The binder, a nanobody, covered a surface of a Chryseobacterium peptidase C39 domain-containing protein where a hydrophobic strand lay beside an acidic stretch of helix and loop. All structures and binding effects described here were computed, and experiments might show something different.

Target sequence: MIGKYEYLLSFNFLLNKFVKQHKKAGKIRDYNIPIEDYNFYSFYNILQNDFDIESMVVRLDDWNDIEELSFPAIAFLKINGGIFVLMHDYRDGKVFWESKEYGKQVNTFSLFKKISDQVFLIS

Starting nanobody: QLQLVESGGGLVQAGGSMRLSCAASGSLASLIVGWHRQAPGKQRELVAAILGDSTSYDDSVKGRFTISRDNTKNTVYLQMNSLKVEDTAVYYCARRRKRPGDPEYWGQGTQVTVSS

Predicted structure:
Amino acid sequence: MIGKYEYLLSFNFLLNKFVKQHKKAGKIRDYNIPIEDYNFYSFYNILQNDFDIESMVVRLDDWNDIEELSFPAIAFLKINGGIFVLMHDYRDGKVFWESKEYGKQVNTFSLFKKISDQVFLIS
Amino acid sequence: QLQLVESGGGLVQAGGSMRLSCAASGSLASLIVGWHRQAPGKQRELVAAILGDSTSYDDSVKGRFTISRDNTKNTVYLQMNSLKVEDTAVYYCARRRKRPGDPEYWGQGTQVTVSS
């Protein structure tokens, strides 16, 4: 069943993993955001306001700057109607990412470039 | 250890401009460098970052502030234009960590005061 709540499960999965990797103390609760707030700024605002985790939304001006990203990073992929994913690493021309929908995935950089919008949330 | 020293702060009238410098004792190439600010009674906030040739800005400064880097001088700059009273803060530069377990390095800060 793909409905208005699938994005919530995805959002909360990513948020939980992002926060846990920063080892911040605090209660990870499920957030109920409206579909129009399913965007990078909701991650940014929650990380800042509820977890005191500084982050920034960055557009890579040059794809070669992917080597300079900090990890974990949140990305948006133009697959399955658009999903956010957690990037764990970039190495050896490969992007390592994870989502609620697809589990852990590895893409070549060439494939990743075709499906990413070049925008990342990093800490 | 890497040392960061901010300079260029001071008193400026609203609408004015100011450039801050962050001089490093070592290379800043291939590092994420951020400018942060902390106003009295507020949390420190990241206002601009540079990563390779890519830059990012908080919405409150977008279009007014420009971050840049001169790798030959190991220096990162923050050009601040159209300054507002609400830009008043201590400004810090930092080499941000690449991964959660990595160290961060911070400067001591420079005061920017914008008078009306």
């Amino acid at each position: 069943m793909i409905g208005k709540y699938e994005y919530l499960l995805s959002f909360n999965f990513l948020l939980n993993k992002f926060v846990k990797q920063h080892k911040k103390a605090g209660k990870i609760r499920d957030y109920n955001i409206p579909i129009e707030d399913y965007n990078f700024y909701s991650f940014y605002n929650i990380l800042q306001n509820d977890f005191d985790i500084e982050s920034m939304v960055v557009r890579l001006d040059d794809w070669n700057d992917i080597e300079e990203l900090s990890f974990p990073a949140i990305a948006f992929l133009k697959i399955n109607g658009g999903i956010f994913v957690l990037m764990h690493d970039y190495r050896d021309g490969k992007v390592f990412w994870e989502s609620k929908e697809y589990g852990k995935q590895v893409n070549t950089f060439s494939l990743f470039k075709k499906i990413s919008d070049q925008v990342f949330l990093i800490s | 250890q890497l040392q960061l020293v901010e300079s260029g702060g001071g008193l400026v009238q609203a609408g004015g401009s100011m450039r801050l410098s962050c001089a490093a004792s070592g290379s800043l190439a291939s590092l994420i460098v951020g400018w942060h600010r902390q106003a009295p009674g507020k949390q420190r906030e990241l206002v601009a970052a540079i990563l390779g040739d890519s830059t990012s800005y908080d919405d409150s400064v977008k279009g007014r502030f420009t971050i840049s880097r001169d790798n030959t001088k190991n220096t990162v700059y923050l050009q601040m234009n159209s300054l507002k009273v609400e830009d008043t803060a201590v400004y810090y530069c930092a080499r941000r960590r690449k991964r959660p377990g990595d160290p961060e390095y911070w400067g001591q800060g420079t005061q920017v005061t914008v008078s009306s």

Residues are numbered sequentially along each chain, without an antibody numbering scheme. Of the nanobody's binding loops, CDR2 lay across target M56 and V58 and reached the acidic D65 and E68. CDR3 sat around target F71 and P72, CDR1 touched target S70, and the framework met target D52, E54 and M56.

## Mutant 1: S56->D + P100->Y

For S56->D + P100->Y, the model expected binding to fall sharply. Binder S56 had rested against target M56 and V58, and binder P100 against target Q21, H22 and P72. The mutant could not be placed reliably. A charge on the hydrophobic strand or a bulky ring in CDR3 could each have been responsible.

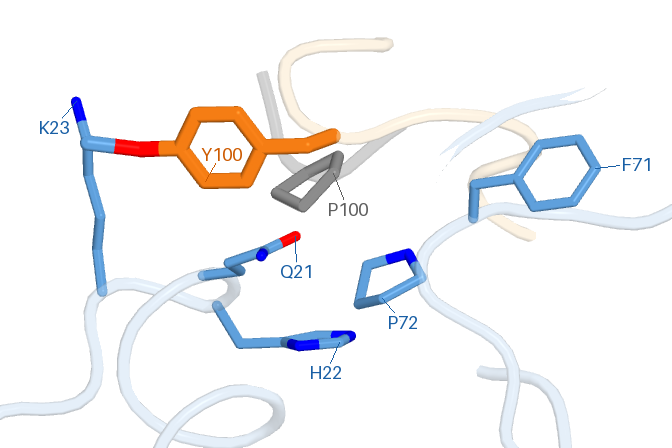
P100->Y near target Q21, H22, F71 and P72, with the old side chain gray, the new one orange and target residues blue. The close-ups each come from a single predicted structure, whose polar contacts are dashed; some don't hold up in repeat predictions, and the text doesn't count them.

## Mutant 2: L51->H

Carrying L51->H, the binder was predicted to attach far less firmly. Leucine had nestled against target E68 and L69, whereas histidine yielded no trustworthy complex. A rigid, polar ring probably fitted this spot poorly.

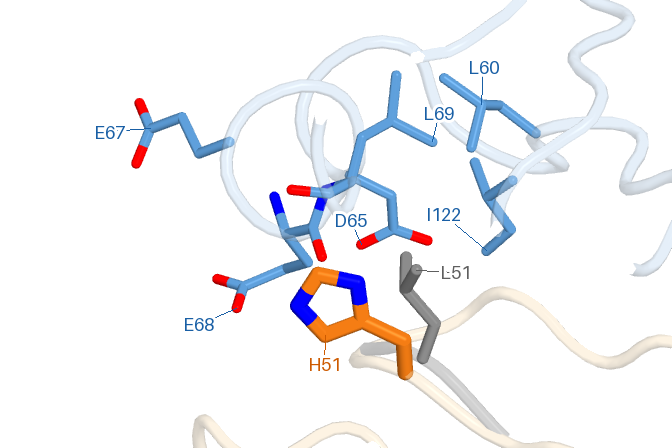
L51->H, laid onto the earlier design's pose, near target D65, E68 and L69.

## Mutant 3: S56->A

S56->A was predicted to leave the binder much better able to bind, and this mutant became the running best. Alanine kept the contacts with target M56 and V58 while giving up a hydrogen bond to the target V57 backbone. Burying a hydroxyl there may have cost more than that bond repaid. Elsewhere, binder Q43 and R44 gained hydrogen bonds to target Q48, and binder R96 lost its salt bridge to target E54.

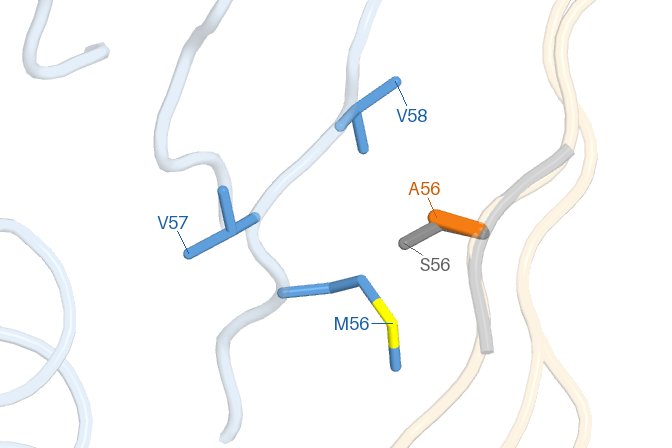
S56->A beside target M56, V57 and V58.

## Mutant 4: G52->R

With G52->R, the modelled grip was about as tight as before, and the mutation was not kept. Glycine had only grazed target D65 and E68, while arginine formed salt bridges with target E67 and E68. However, binder L51 shifted from target V58 and L69 toward D65, so lost hydrophobic contact may have offset the charge pairing.

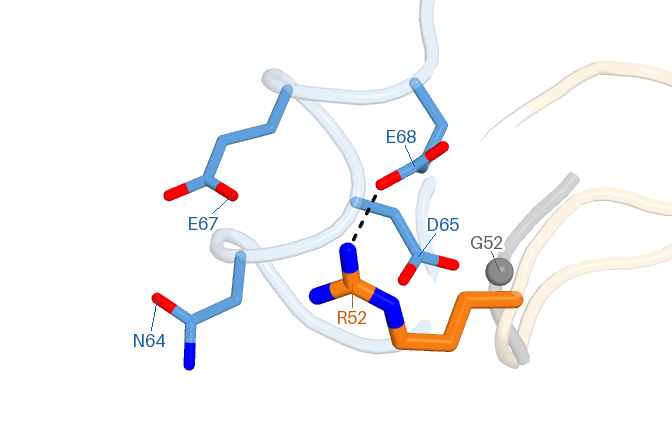
G52->R among target N64, D65, E67 and E68.

## Mutant 5: P100->A

For P100->A, the model expected binding to fall. Proline had leaned on target P72, but alanine merely brushed target F71, and binder L46 lost contact with target S55. The proline ring probably supplied both contact surface and stiffness to CDR3.

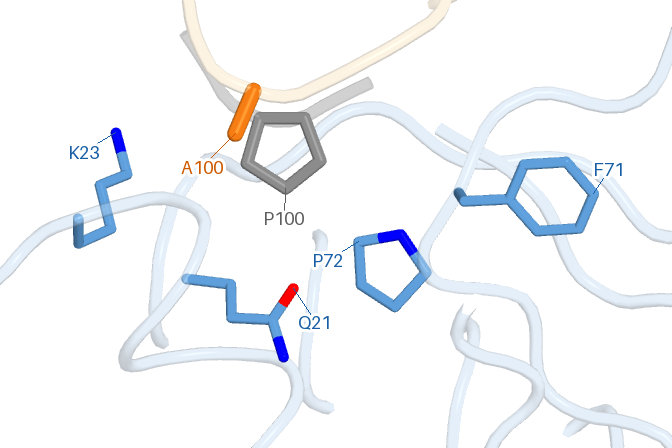
P100->A near target Q21, K23, F71 and P72.

## Mutant 6: S54->F + R96->T + R99->P

Carrying S54->F + R96->T + R99->P, the binder was expected to attach much less firmly. Binder S54 had hydrogen-bonded to target D61 and D65, binder R96 to target E54 and S123, and binder R99 had paired with target D89. No dependable structure emerged. All three mutations removed side chains engaged in polar contacts, so none could be singled out.

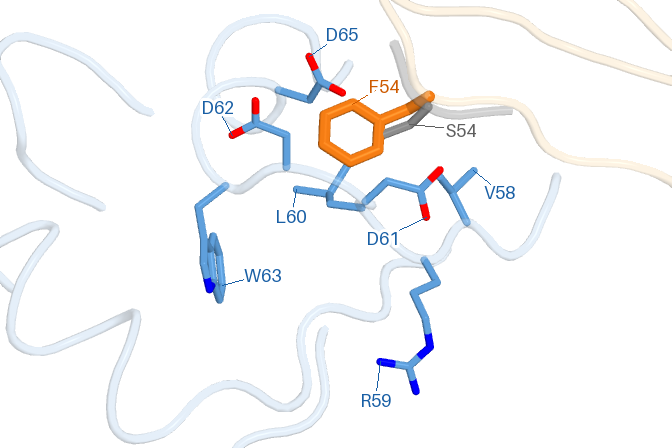
S54->F, superimposed on the earlier design's pose, near target L60, D61 and D65.

## Mutant 7: G52->N + Y57->I + R97->Q

G52->N + Y57->I + R97->Q left the binder far less able to bind, by the model's estimate. The original residues had made only glancing contact with the target, and the mutant's placement was uncertain, so the contacts did not explain the loss.

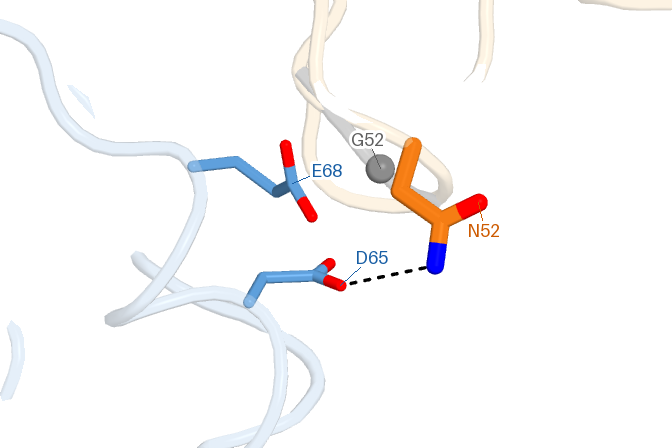
G52->N beside target D65 and E68.

## Mutant 8: R96->L

The R96->L mutant's predicted grip was far looser than that of the running best. Arginine had hydrogen-bonded to the target E54 backbone and to target S123. Leucine scarcely reached S123, and binder L46 came away from target S55. This position seemed to need a long, polar side chain.

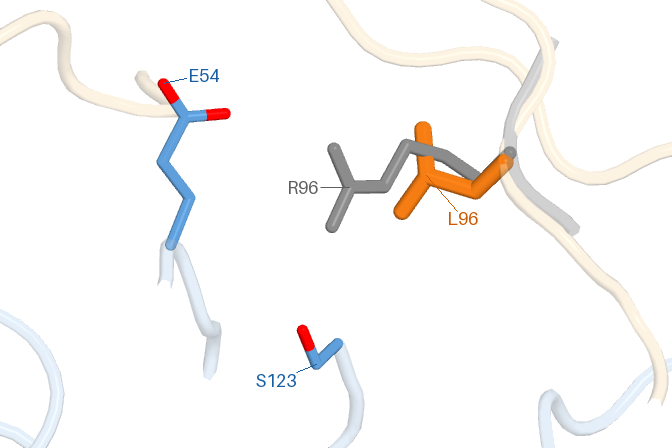
R96->L with target E54 and S123.

## Mutant 9: L51->V + D53->T

For L51->V + D53->T, the model expected binding to rise, and both mutations joined A56 in the running best. Binder D53 had held a negative charge close to target D62 and D65. Threonine removed that charge, kept the backbone hydrogen bond to D65 and also bonded to it through its hydroxyl. Valine still touched target E68 and L69 but no longer V58. Relief of repulsion was a plausible cause, although neither mutation was tested alone.

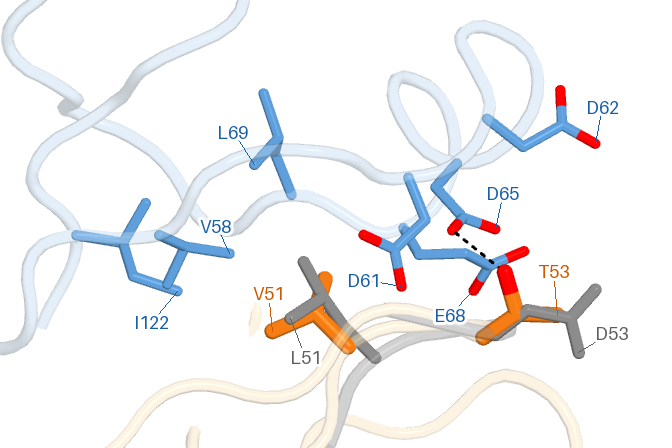
L51->V + D53->T near target V58, D62, D65, E68 and L69.

## Mutant 10: S54->M

Carrying S54->M, the binder was predicted to attach less firmly. Serine had hydrogen-bonded to target D65 and the D61 backbone. Methionine instead spread across target V58, R59, L60, D65 and L69, while binder Q43 lost its bonds to target Q48. Broader contact apparently could not replace well-placed hydrogen bonds.

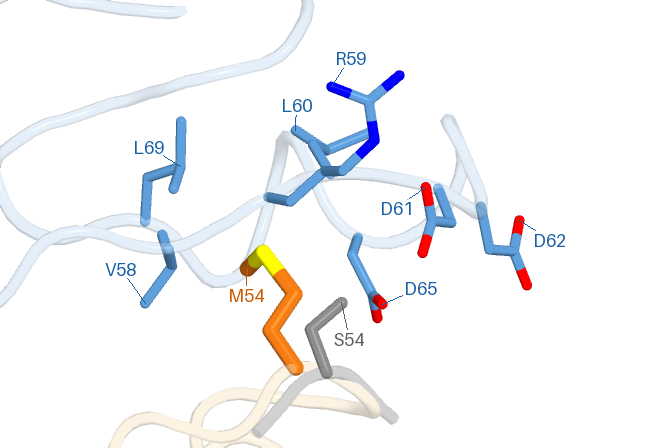
S54->M among target V58, R59, L60, D61, D65 and L69.

## Mutant 11: V51->M

V51->M was computed to leave the binder much less able to bind. Valine had sat against target E68 and L69, and methionine exchanged the L69 contact for V58. Binder Q43 also lost a hydrogen bond to target Q48. A branched side chain may have fitted better, but these modest shifts hardly explained so large a drop.

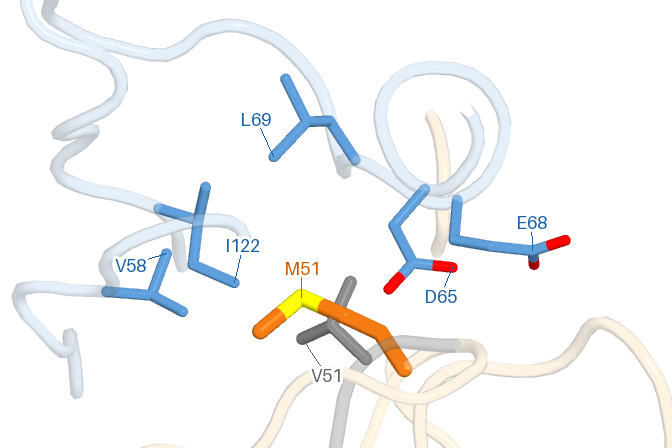
V51->M near target V58, E68 and L69.

## Mutant 12: L31->G + V51->L + G52->R

With L31->G + V51->L + G52->R, the modelled grip was tighter, making this the running best. Binder L31 had only skimmed target E68, whereas glycine hydrogen-bonded to it through the backbone. Binder L51 kept valine's contacts with target E68 and L69 and added D65. Binder R52 formed salt bridges with target E67 and E68 and bonded to the target N64 backbone.

Unlike in mutant 4, arginine arrived without L51 losing target L69, which may have helped, though the gain belonged to the whole combination. Binder R96 lost its hydrogen bonds to the target here, suggesting that those bonds alone did not explain mutant 8.

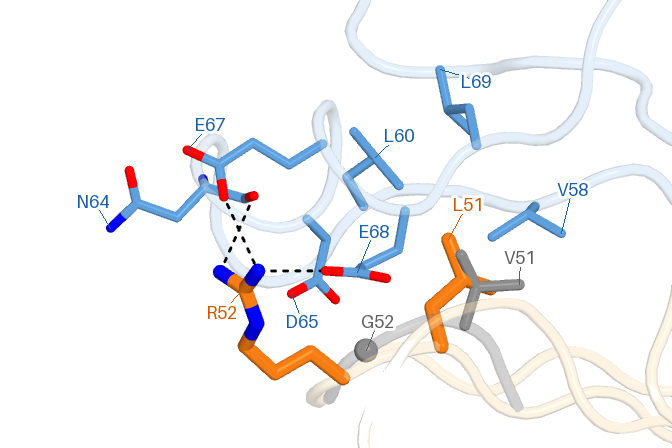
V51->L + G52->R with target N64, D65, E67, E68 and L69.

## Mutant 13: R52->Y + R97->A + K98->Y

For R52->Y + R97->A + K98->Y, the model expected binding to fall steeply, and it settled on no reliable complex. Binder R52 had paired with target E67 and E68, binder K98 had bonded to the backbone of target E67, L69 and F71, and binder R97 had made little contact. Removing so much positive charge probably suited this acidic surface poorly.

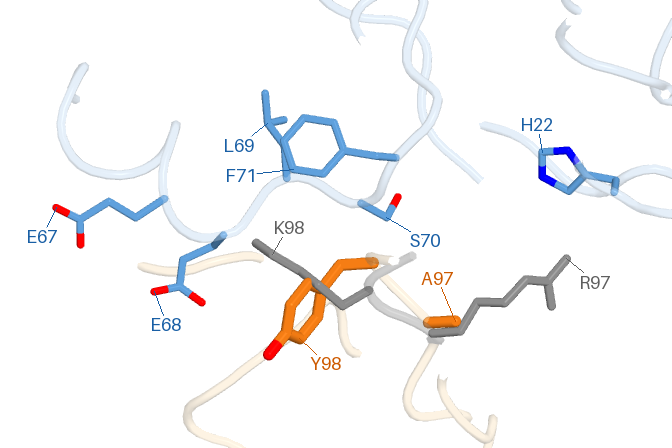
R97->A + K98->Y, laid onto the earlier design's pose, near target H22, E67, E68, S70 and F71.

## Mutant 14: K98->Y + P100->I

Carrying K98->Y + P100->I, the binder was expected to attach less firmly. Tyrosine kept the backbone bond with target F71 and lay against E68, but lost lysine's bonds to the E67 and L69 backbone. Isoleucine retained contact with target P72 and added Q21 and H22. Losing either lysine's amine or proline's rigidity could have outweighed the added contact.

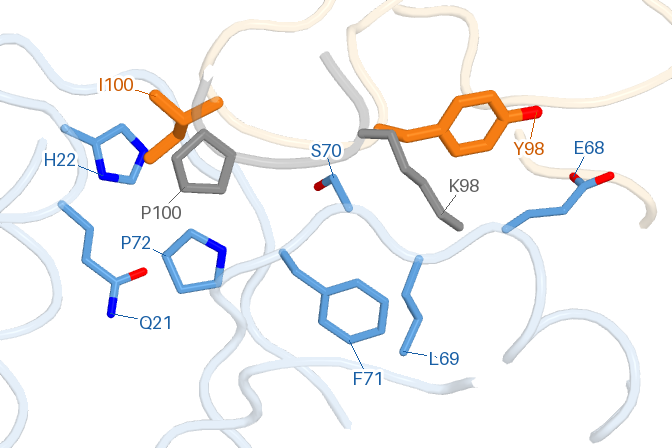
K98->Y + P100->I near target Q21, H22, E68, F71 and P72.

## Mutant 15: T53->S

T53->S was predicted to leave the binder about as able to bind, and threonine stayed. Serine made the same backbone and side-chain hydrogen bonds to target D65, suggesting that threonine's methyl group contributed little.

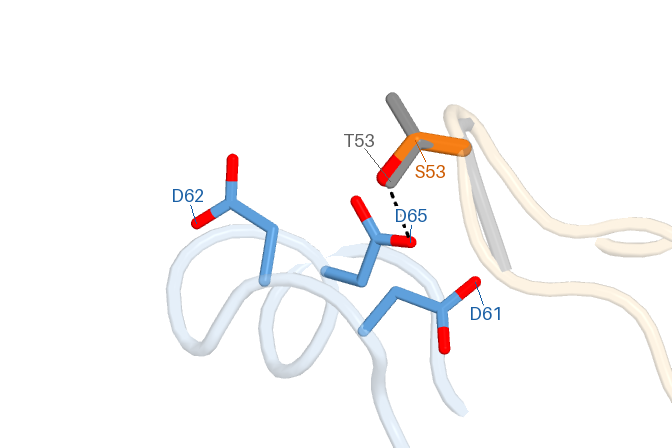
T53->S beside target D61, D62 and D65.

## Mutant 16: T53->Q + S54->K

With T53->Q + S54->K, the computed grip was far looser. Both original residues had hydrogen-bonded to target D65. Glutamine found no lasting contact, and lysine formed a salt bridge with target D61 instead. Complementary charge apparently could not substitute for short hydroxyl side chains fitted closely around D65.

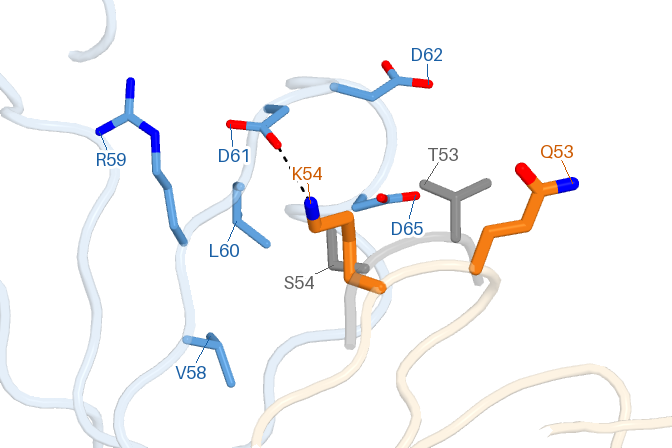
T53->Q + S54->K near target L60, D61, D62 and D65.

## What the target wanted

The best design overall was mutant 12, predicted to bind far better than the start. It differed from the starting nanobody by L31->G + G52->R + D53->T + S56->A.

Final nanobody: QLQLVESGGGLVQAGGSMRLSCAASGSLASGIVGWHRQAPGKQRELVAAILRTSTAYDDSVKGRFTISRDNTKNTVYLQMNSLKVEDTAVYYCARRRKRPGDPEYWGQGTQVTVSS

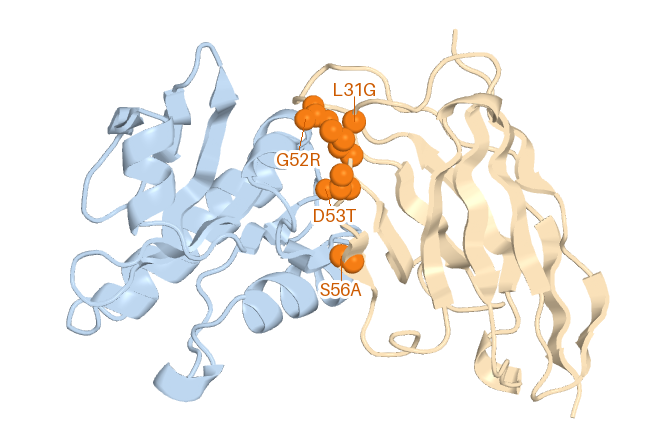
The final complex, with the target pale blue, the binder pale orange and side chains that differ from the start as orange spheres.

The predictions favored a CDR2 matched to both parts of this surface. It called for a small nonpolar residue at binder position 56 against target M56 and V58, and leucine or valine at 51 against target L69. Around target D65, it called for threonine or serine at binder 53 and serine at 54. Arginine at binder 52 complemented target E67 and E68, but was part of a gain only alongside other changes, including glycine at 31. In CDR3, the predictions favored keeping R96, K98 against the target backbone, and P100 against target P72.

They argued against histidine or methionine at binder 51, methionine at 54, leucine at 96 and alanine at 100. With less certainty, because the mutations came in groups, they also disfavored acidic residues at 53 or 56, other large side chains at 53 and 54, and stripping positive charge from the loops.